How does a binder grip a largely helical surface where greasy side chains lie among polar and charged ones? It has to cover the nonpolar patches without leaving buried polar groups short of partners. That is the challenge posed by this site on a bacterial protein annotated as an isopropylmalate/homocitrate/citramalate synthase.

Target sequence: MTSDGTRSPMQGHSQFHGPDWTPQRVAFHQNLEEFADRVGLIVGLQSNGKVSQEKAFEQIKDMWKSLKVSRNDLLH

Starting nanobody: QVQLVETGGGLVQPGGSLRLSCAASGFTISEYILGWARQVPGKGLEWVSYIFKNGRTLYQDSVKGRFTISRDNAKSTVYLQMNSLKPEDTAVYYCATISVDFLTGLFELSWGQGTQVTVSS

Structure prediction before any mutation:
Amino acid sequence: MTSDGTRSPMQGHSQFHGPDWTPQRVAFHQNLEEFADRVGLIVGLQSNGKVSQEKAFEQIKDMWKSLKVSRNDLLH
Amino acid sequence: QVQLVETGGGLVQPGGSLRLSCAASGFTISEYILGWARQVPGKGLEWVSYIFKNGRTLYQDSVKGRFTISRDNAKSTVYLQMNSLKPEDTAVYYCATISVDFLTGLFELSWGQGTQVTVSS
């Protein structure tokens, strides 16, 4: 509601700063960490010449599709 | 079959310490997110702490700096070290596992039977 950089009274009353860490949100965070780890591995493979830059892009795109499914199931 | 058994609860005075243990069997704990939740009498269940697969931890603000979650993968055990205990920490404490599949998003949550912690003068 208040979005001009001023903290709202509702934000001031919460002992939790940031999103509520439900089990579903914790699970999605784990999938974010897995996504980052897998991207790092793909970059390493590309740097060592084991995959082309185009193949690396396609692999990351496929992983993004998996992350979208995870987001839809866990956050919505 | 997945089993979680909590131990280490009891009666303690304010300012005291307890260490909860959660013995896990039927699965490899390093492949799961592990956590502790507590049921305060007359209130709903609230999450206390999590430990992710890579060992990163999260804490509810009210316990941060006082409680420490840890795990021993070789012993299949999760711990909650509780220091500087307050009457508000009185609750039944439950160990839990969260499993999530990266490719499908399938999500599962399993619980132990709980252990009572009472902080009273």
């Amino acid at each position: 509601m208040t979005s001009d950089g001023t903290r709202s009274p509702m934000q001031g009353h919460s002992q939790f700063h940031g999103p509520d860490w439900t089990p579903q949100r914790v699970a999605f965070h784990q999938n974010l960490e897995e996504f980052a780890d897998r991207v790092g591995l793909i970059v390493g493979l590309q740097s060592n010449g084991k995959v082309s830059q185009e193949k690396a892009f396609e692999q990351i795109k496929d992983m993004w599709k998996s992350l979208k499914v995870s987001r839809n199931d866990l956050l919505h | 079959q997945v089993q979680l058994v909590e131990t280490g609860g009891g009666l303690v005075q304010p300012g005291g310490s307890l260490r909860l243990s959660c013995a896990a069997s039927g699965f490899t704990i390093s492949e799961y997110i592990l956590g502790w939740a507590r049921q305060v009498p007359g209130k709903g269940l609230e999450w206390v702490s999590y430990i992710f697969k890579n060992g990163r931890t999260l804490y509810q603000d009210s316990v941060k700096g006082r409680f420490t979650i840890s795990r021993d993968n070789a012993k299949s055990t999760v711990y909650l070290q509780m220091n500087s205990l307050k009457p508000e920490d009185t609750a039944v404490y439950y160990c839990a596992t969260i499993s999530v599949d990266f490719l499908t998003g399938l999500f599962e949550l399993s619980w132990g039977q709980g252990t009572q912690v009472t902080v009273s003068s």

All structures and effects described here are computed, and none has been confirmed by experiment. Numbering runs sequentially along each chain, with no antibody scheme. Swaps are always in the binder, and each design is built on and compared with the best design so far.

## Design 1: two leucines

Problem: What does F52L/F102L, in CDR2 and CDR3, do to the starting nanobody?

Solution: Computed binding goes up. L52 only grazes target V26, H29 and Q30, where the ring sat snugly. L102 gives up target R38 and M63 but reaches L67 and makes a backbone hydrogen bond to N31. The binder also shifts, so neither swap can be credited alone. Both carry forward.

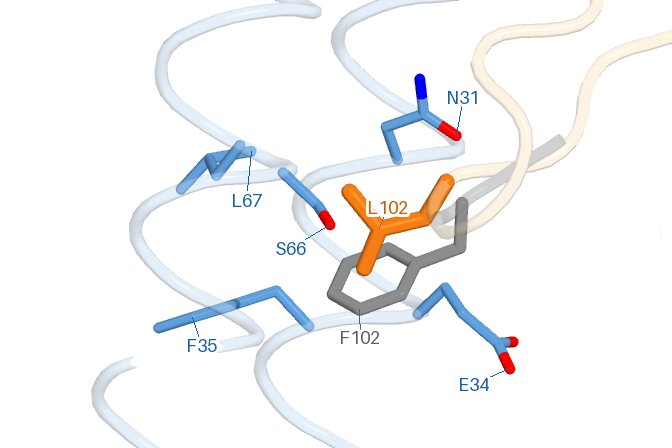
F102L beside target N31, E34, F35, S66 and L67, with the old binder laid onto the new pose (old side chain gray, new one orange, target blue). Dashes in these pictures mark polar contacts in a single prediction; the text follows the consensus of the predictions, so the two can differ.

## Design 2: tyrosine and threonine

Problem: How does I98Y/L102T, both in CDR3, fare?

Solution: It comes out far behind, with no reliable binding arrangement predicted. I98 lay against target P23, and L102 against a patch including F35 and L67. Tyrosine may crowd the first spot or threonine underfill the second, but this remains a guess.

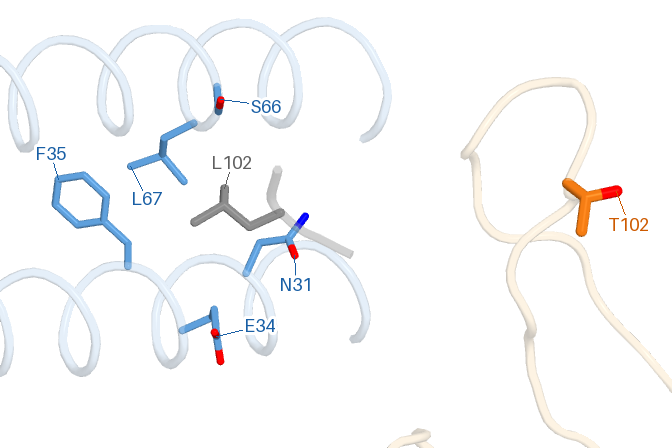
L102T laid onto the earlier pose, near target N31, E34, F35, S66 and L67.

## Design 3: three CDR3 positions

Problem: What follows from V100T/T104S/G105R?

Solution: The set is expected to hurt. T100 keeps valine's contacts with target A27 and Q30 and hydrogen-bonds to N31. R105 meets target V69 and forms a salt bridge with D73, where glycine made no lasting contact. Position 104 stays uninvolved. However, the binder moves and its D101 nears target E34, so repulsion may offset the gains.

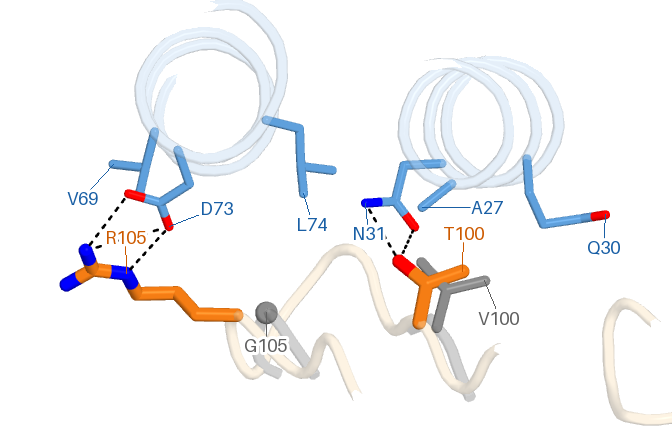
V100T and G105R near target A27, Q30, N31, V69 and D73, with the old binder laid onto the new pose.

## Design 4: a hydroxyl at 100

Problem: What does V100T do by itself?

Solution: Computed binding goes down. Threonine, about the size of valine, again stays against target A27 and Q30 and bonds to N31, while the binder shifts. These contacts do not explain the loss, and V100 stays.

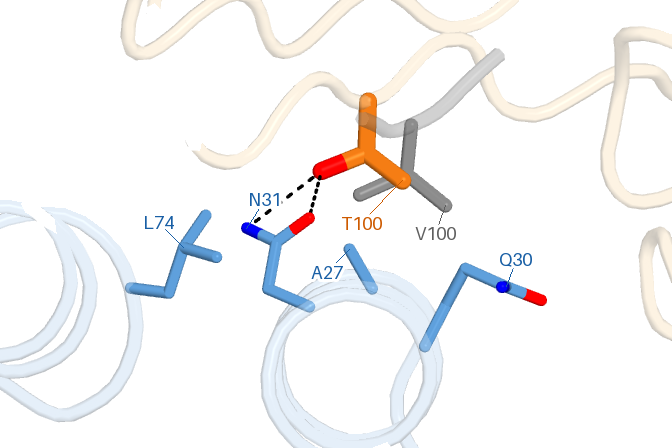
V100T with target A27, Q30, N31 and L74.

## Design 5: along CDR3

Problem: How does L102F/G105R/L109I compare?

Solution: It comes out ahead in the prediction, and all three swaps are kept. F102 loses the backbone bond to target N31 but adds M63 while retaining L67. R105 reaches target V69 and pairs with D73. I109 touches target P23 as leucine did, and in the adjusted pose binder Y50 reaches P23 too. Fuller nonpolar cover and the salt bridge could both contribute.

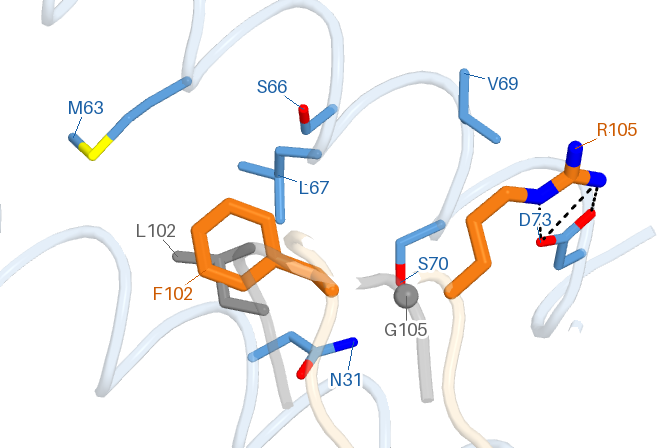
L102F and G105R near target N31, M63, S66, L67, V69 and D73, with the old binder laid onto the new pose.

## Design 6: arginine in CDR2

Problem: What is the effect of Y50R?

Solution: Computed binding drops sharply. Y50 hydrogen-bonded to the backbone of target W21 and rested against W21, P23 and V26, whereas arginine keeps only V26. As the binder moves, its L58 loses target V26 and its F102 loses M63. A flexible, charged side chain seems a poor substitute for a ring on this nonpolar patch.

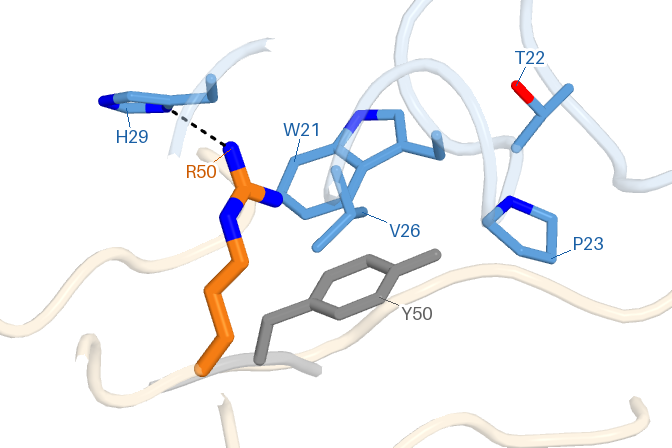
Y50R with target W21, T22, P23, V26 and H29.

## Design 7: glycine and methionine

Problem: Where does D101G/F102M, in CDR3, leave the binder?

Solution: It falls behind in the prediction. Position 101 makes only glancing contact before and after. M102 gains backbone hydrogen bonds to target N31 and E34 but loses M63. The missing ring, or a loop loosened by glycine, may outweigh those bonds.

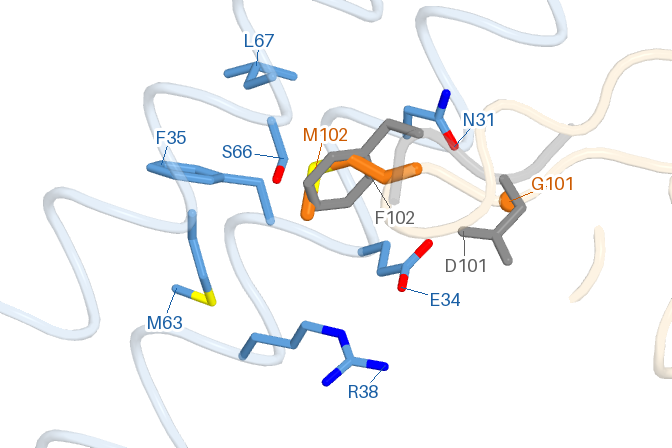
D101G and F102M near target N31, E34, F35, M63, S66 and L67.

## Design 8: moving the ring

Problem: What happens with F102I/L103F, which moves phenylalanine one step along CDR3?

Solution: The pair is expected to hurt. I102 makes a backbone bond to target N31 but lets go of E34, F35 and M63. F103 keeps leucine's contact with target R38 and picks up M63, which apparently does not make up for the thinner cover at 102.

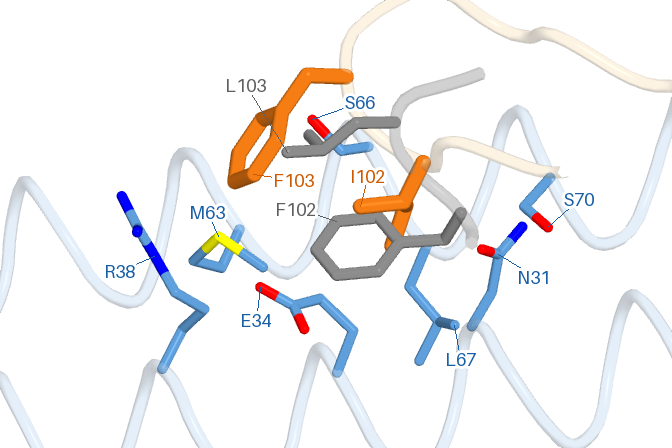
F102I and L103F near target N31, E34, R38, M63, S66 and L67.

## Design 9: two isoleucines

Problem: How does I98N/I109Y, toward the ends of CDR3, turn out?

Solution: It is expected to hurt badly, and no dependable complex emerges. Both isoleucines sat against target P23. A proline ring offers nonpolar surface, which may suit neither a polar amide nor a bulky tyrosine, though the two effects cannot be separated.

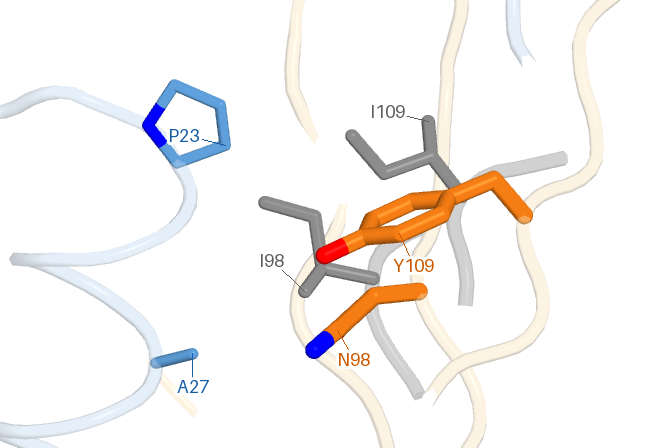
I98N and I109Y laid onto the earlier pose, near target P23 and A27.

## Design 10: a ring at 100

Problem: What does V100F do?

Solution: Computed binding falls steeply. The ring leaves valine's place by target A27 and Q30 and lies against S70, D73 and L74. The binder shifts, and its F102 loses target E34, F35 and M63, despite gains such as a salt bridge from binder K53 to E34. Phenylalanine appears too large for the original spot.

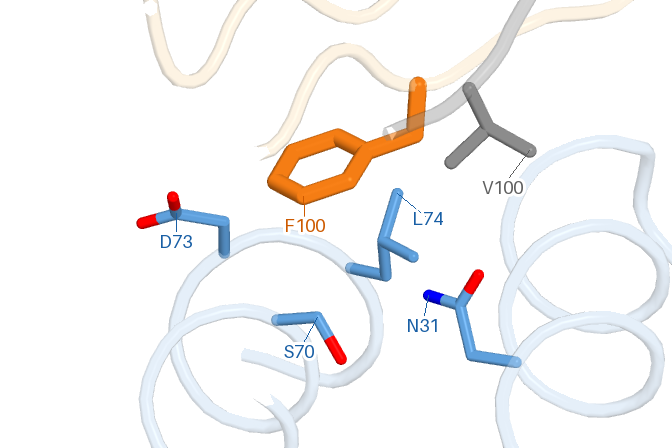
V100F near target N31, S70, D73 and L74, with the old binder laid onto the new pose.

## Design 11: threonine, leucine and glutamine

Problem: How does V100T/F102L/R105Q perform?

Solution: It comes out behind in the prediction. T100 and the backbone of L102 hydrogen-bond to target N31, and both positions keep their neighbours. Q105 trades the salt bridge with target D73 for bonds to the backbone of S66 and S70. Losing the charge pair or the ring could be the cost.

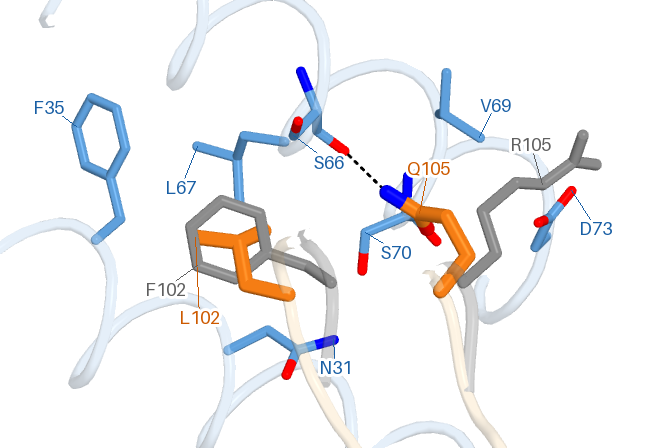
F102L and R105Q near target N31, F35, S66, L67, V69, S70 and D73.

## Design 12: position 100 in a new setting

Problem: What does V100T alone do with F102, R105 and I109 in place?

Solution: Here it is expected to help, and it carries forward. T100 keeps target A27 and Q30 and adds the bond to N31, this time without moving the binder. The local contacts match design 4, so the surrounding loop probably decides whether the hydroxyl pays off. The result also points to F102L/R105Q as the burden in design 11.

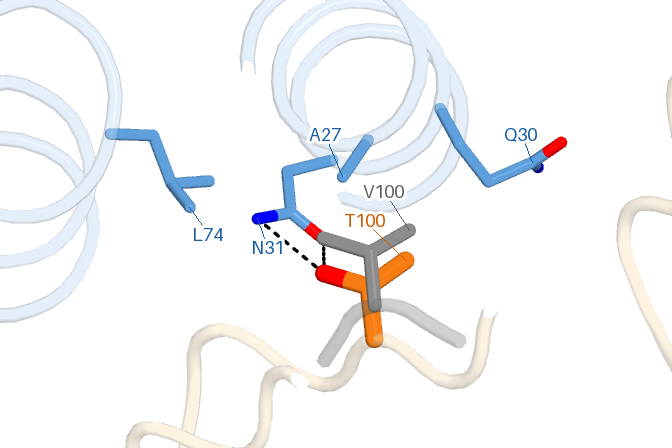
V100T with target A27, Q30, N31 and L74.

## Design 13: CDR1 and CDR3

Problem: What comes of I33L/T100A/L103V?

Solution: The prediction puts it far behind. In CDR1, L33 keeps target V26 but exchanges Q30 for A27. A100 loses the bond to target N31 and hardly reaches A27, while V103 only brushes R38. The binder shifts, and its R56 loses a hydrogen bond to target H29. The shorter CDR3 side chains probably leave gaps.

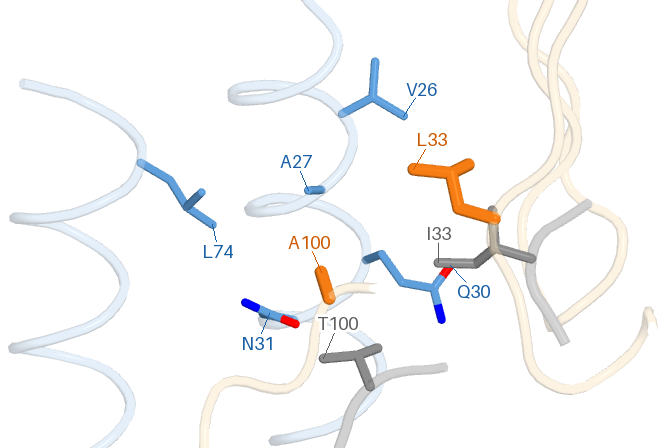
I33L and T100A near target V26, A27, Q30, N31 and L74.

## Design 14: an amide at 102

Problem: How does F102N fare?

Solution: Computed binding goes down a long way. Asparagine hydrogen-bonds to target N31 and S70 but abandons E34, F35, M63 and L67. Binder K53 gains a salt bridge to E34, while binder L103 loses R38 and R56 loses its bond to H29. New polar links seem unable to replace buried nonpolar surface here.

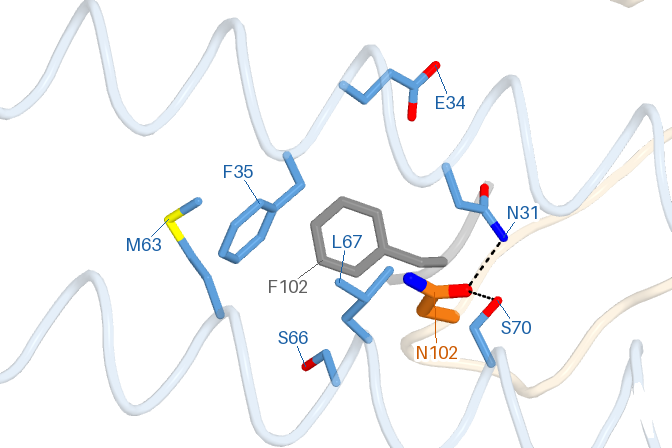
F102N with target N31, E34, F35, M63, S66, L67 and S70.

## Design 15: the hydroxyl at 59

Problem: What does Y59F, in CDR2, change?

Solution: Predicted binding is essentially level. Neither ring makes lasting contact with the target, so the hydroxyl presumably has little to do at the interface. Y59 stays.

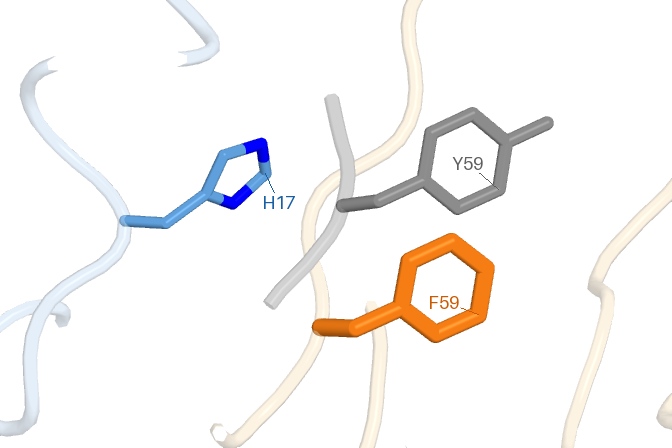
Y59F with target H17.

## Design 16: leucine at 107

Problem: What is the effect of F107L in CDR3?

Solution: It is expected to hurt a great deal. F107 spanned target P23, Q24, A27 and L74, and leucine reaches only L74. The broad ring seems necessary to bridge these separate stretches of the target.

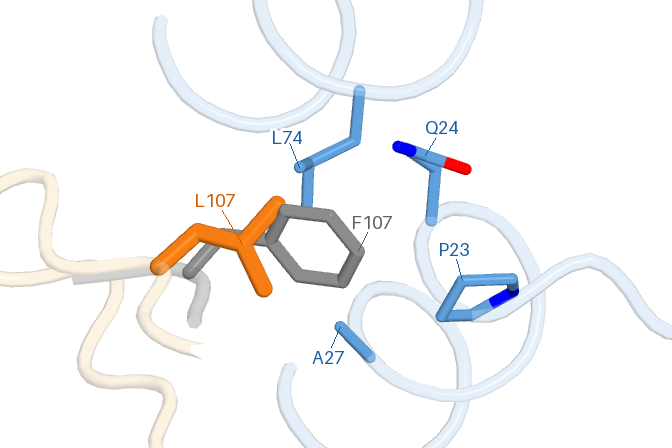
F107L with target P23, Q24, A27 and L74.

## Design 17: two reversions and a serine

Problem: How does L52F/D101S/R105G compare?

Solution: Computed binding goes down. F52 regains close contact with target V26, H29 and Q30, and S101 skims N31 as aspartate did. G105 loses target V69 and the salt bridge to D73, a plausible cause, though the swap is not tested alone.

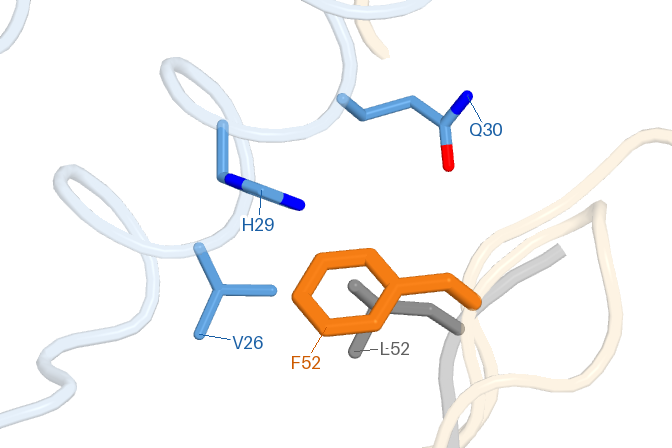
L52F with target V26, H29 and Q30.

## What this target wants

The best overall is design 12, which differs from the start by F52L/V100T/G105R/L109I. It is predicted to bind far better, with a confidently modelled interface.

Final sequence: QVQLVETGGGLVQPGGSLRLSCAASGFTISEYILGWARQVPGKGLEWVSYILKNGRTLYQDSVKGRFTISRDNAKSTVYLQMNSLKPEDTAVYYCATISTDFLTRLFEISWGQGTQVTVSS

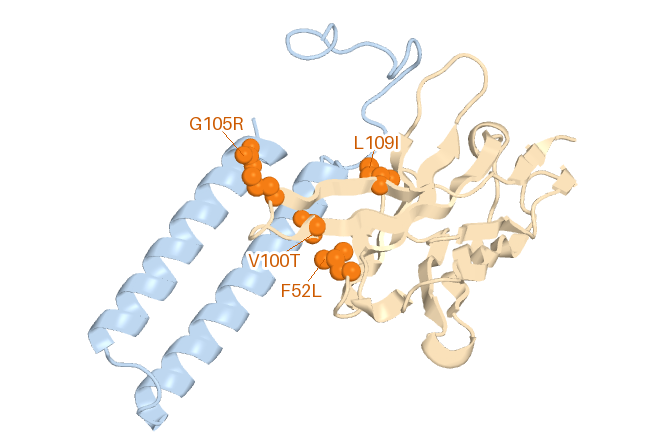
The whole final complex, with the target pale blue, the binder pale orange and the side chains that differ from the start as orange spheres.

The predictions favor aromatic side chains at three binder positions. Y50 covers target W21, P23 and V26 and bonds to the W21 backbone. F107 bridges target P23, Q24 and A27 to L74. F102 fills the patch around target F35, M63 and L67, where leucine also serves in an earlier setting.

Binder position 100 is best kept small and branched, with threonine preferred once F102, R105 and I109 are present. Arginine at 105, opposite target D73, and aliphatic residues at 98 and 109, against target P23, are also favored, though that evidence comes from combined swaps. Binder N54 and R56 supply polar links to target E33 but are never varied.

The predictions argue against arginine at 50, a ring at 100, a small polar residue at 102 and leucine at 107. Above all, they discourage giving up close nonpolar contact for extra hydrogen bonds.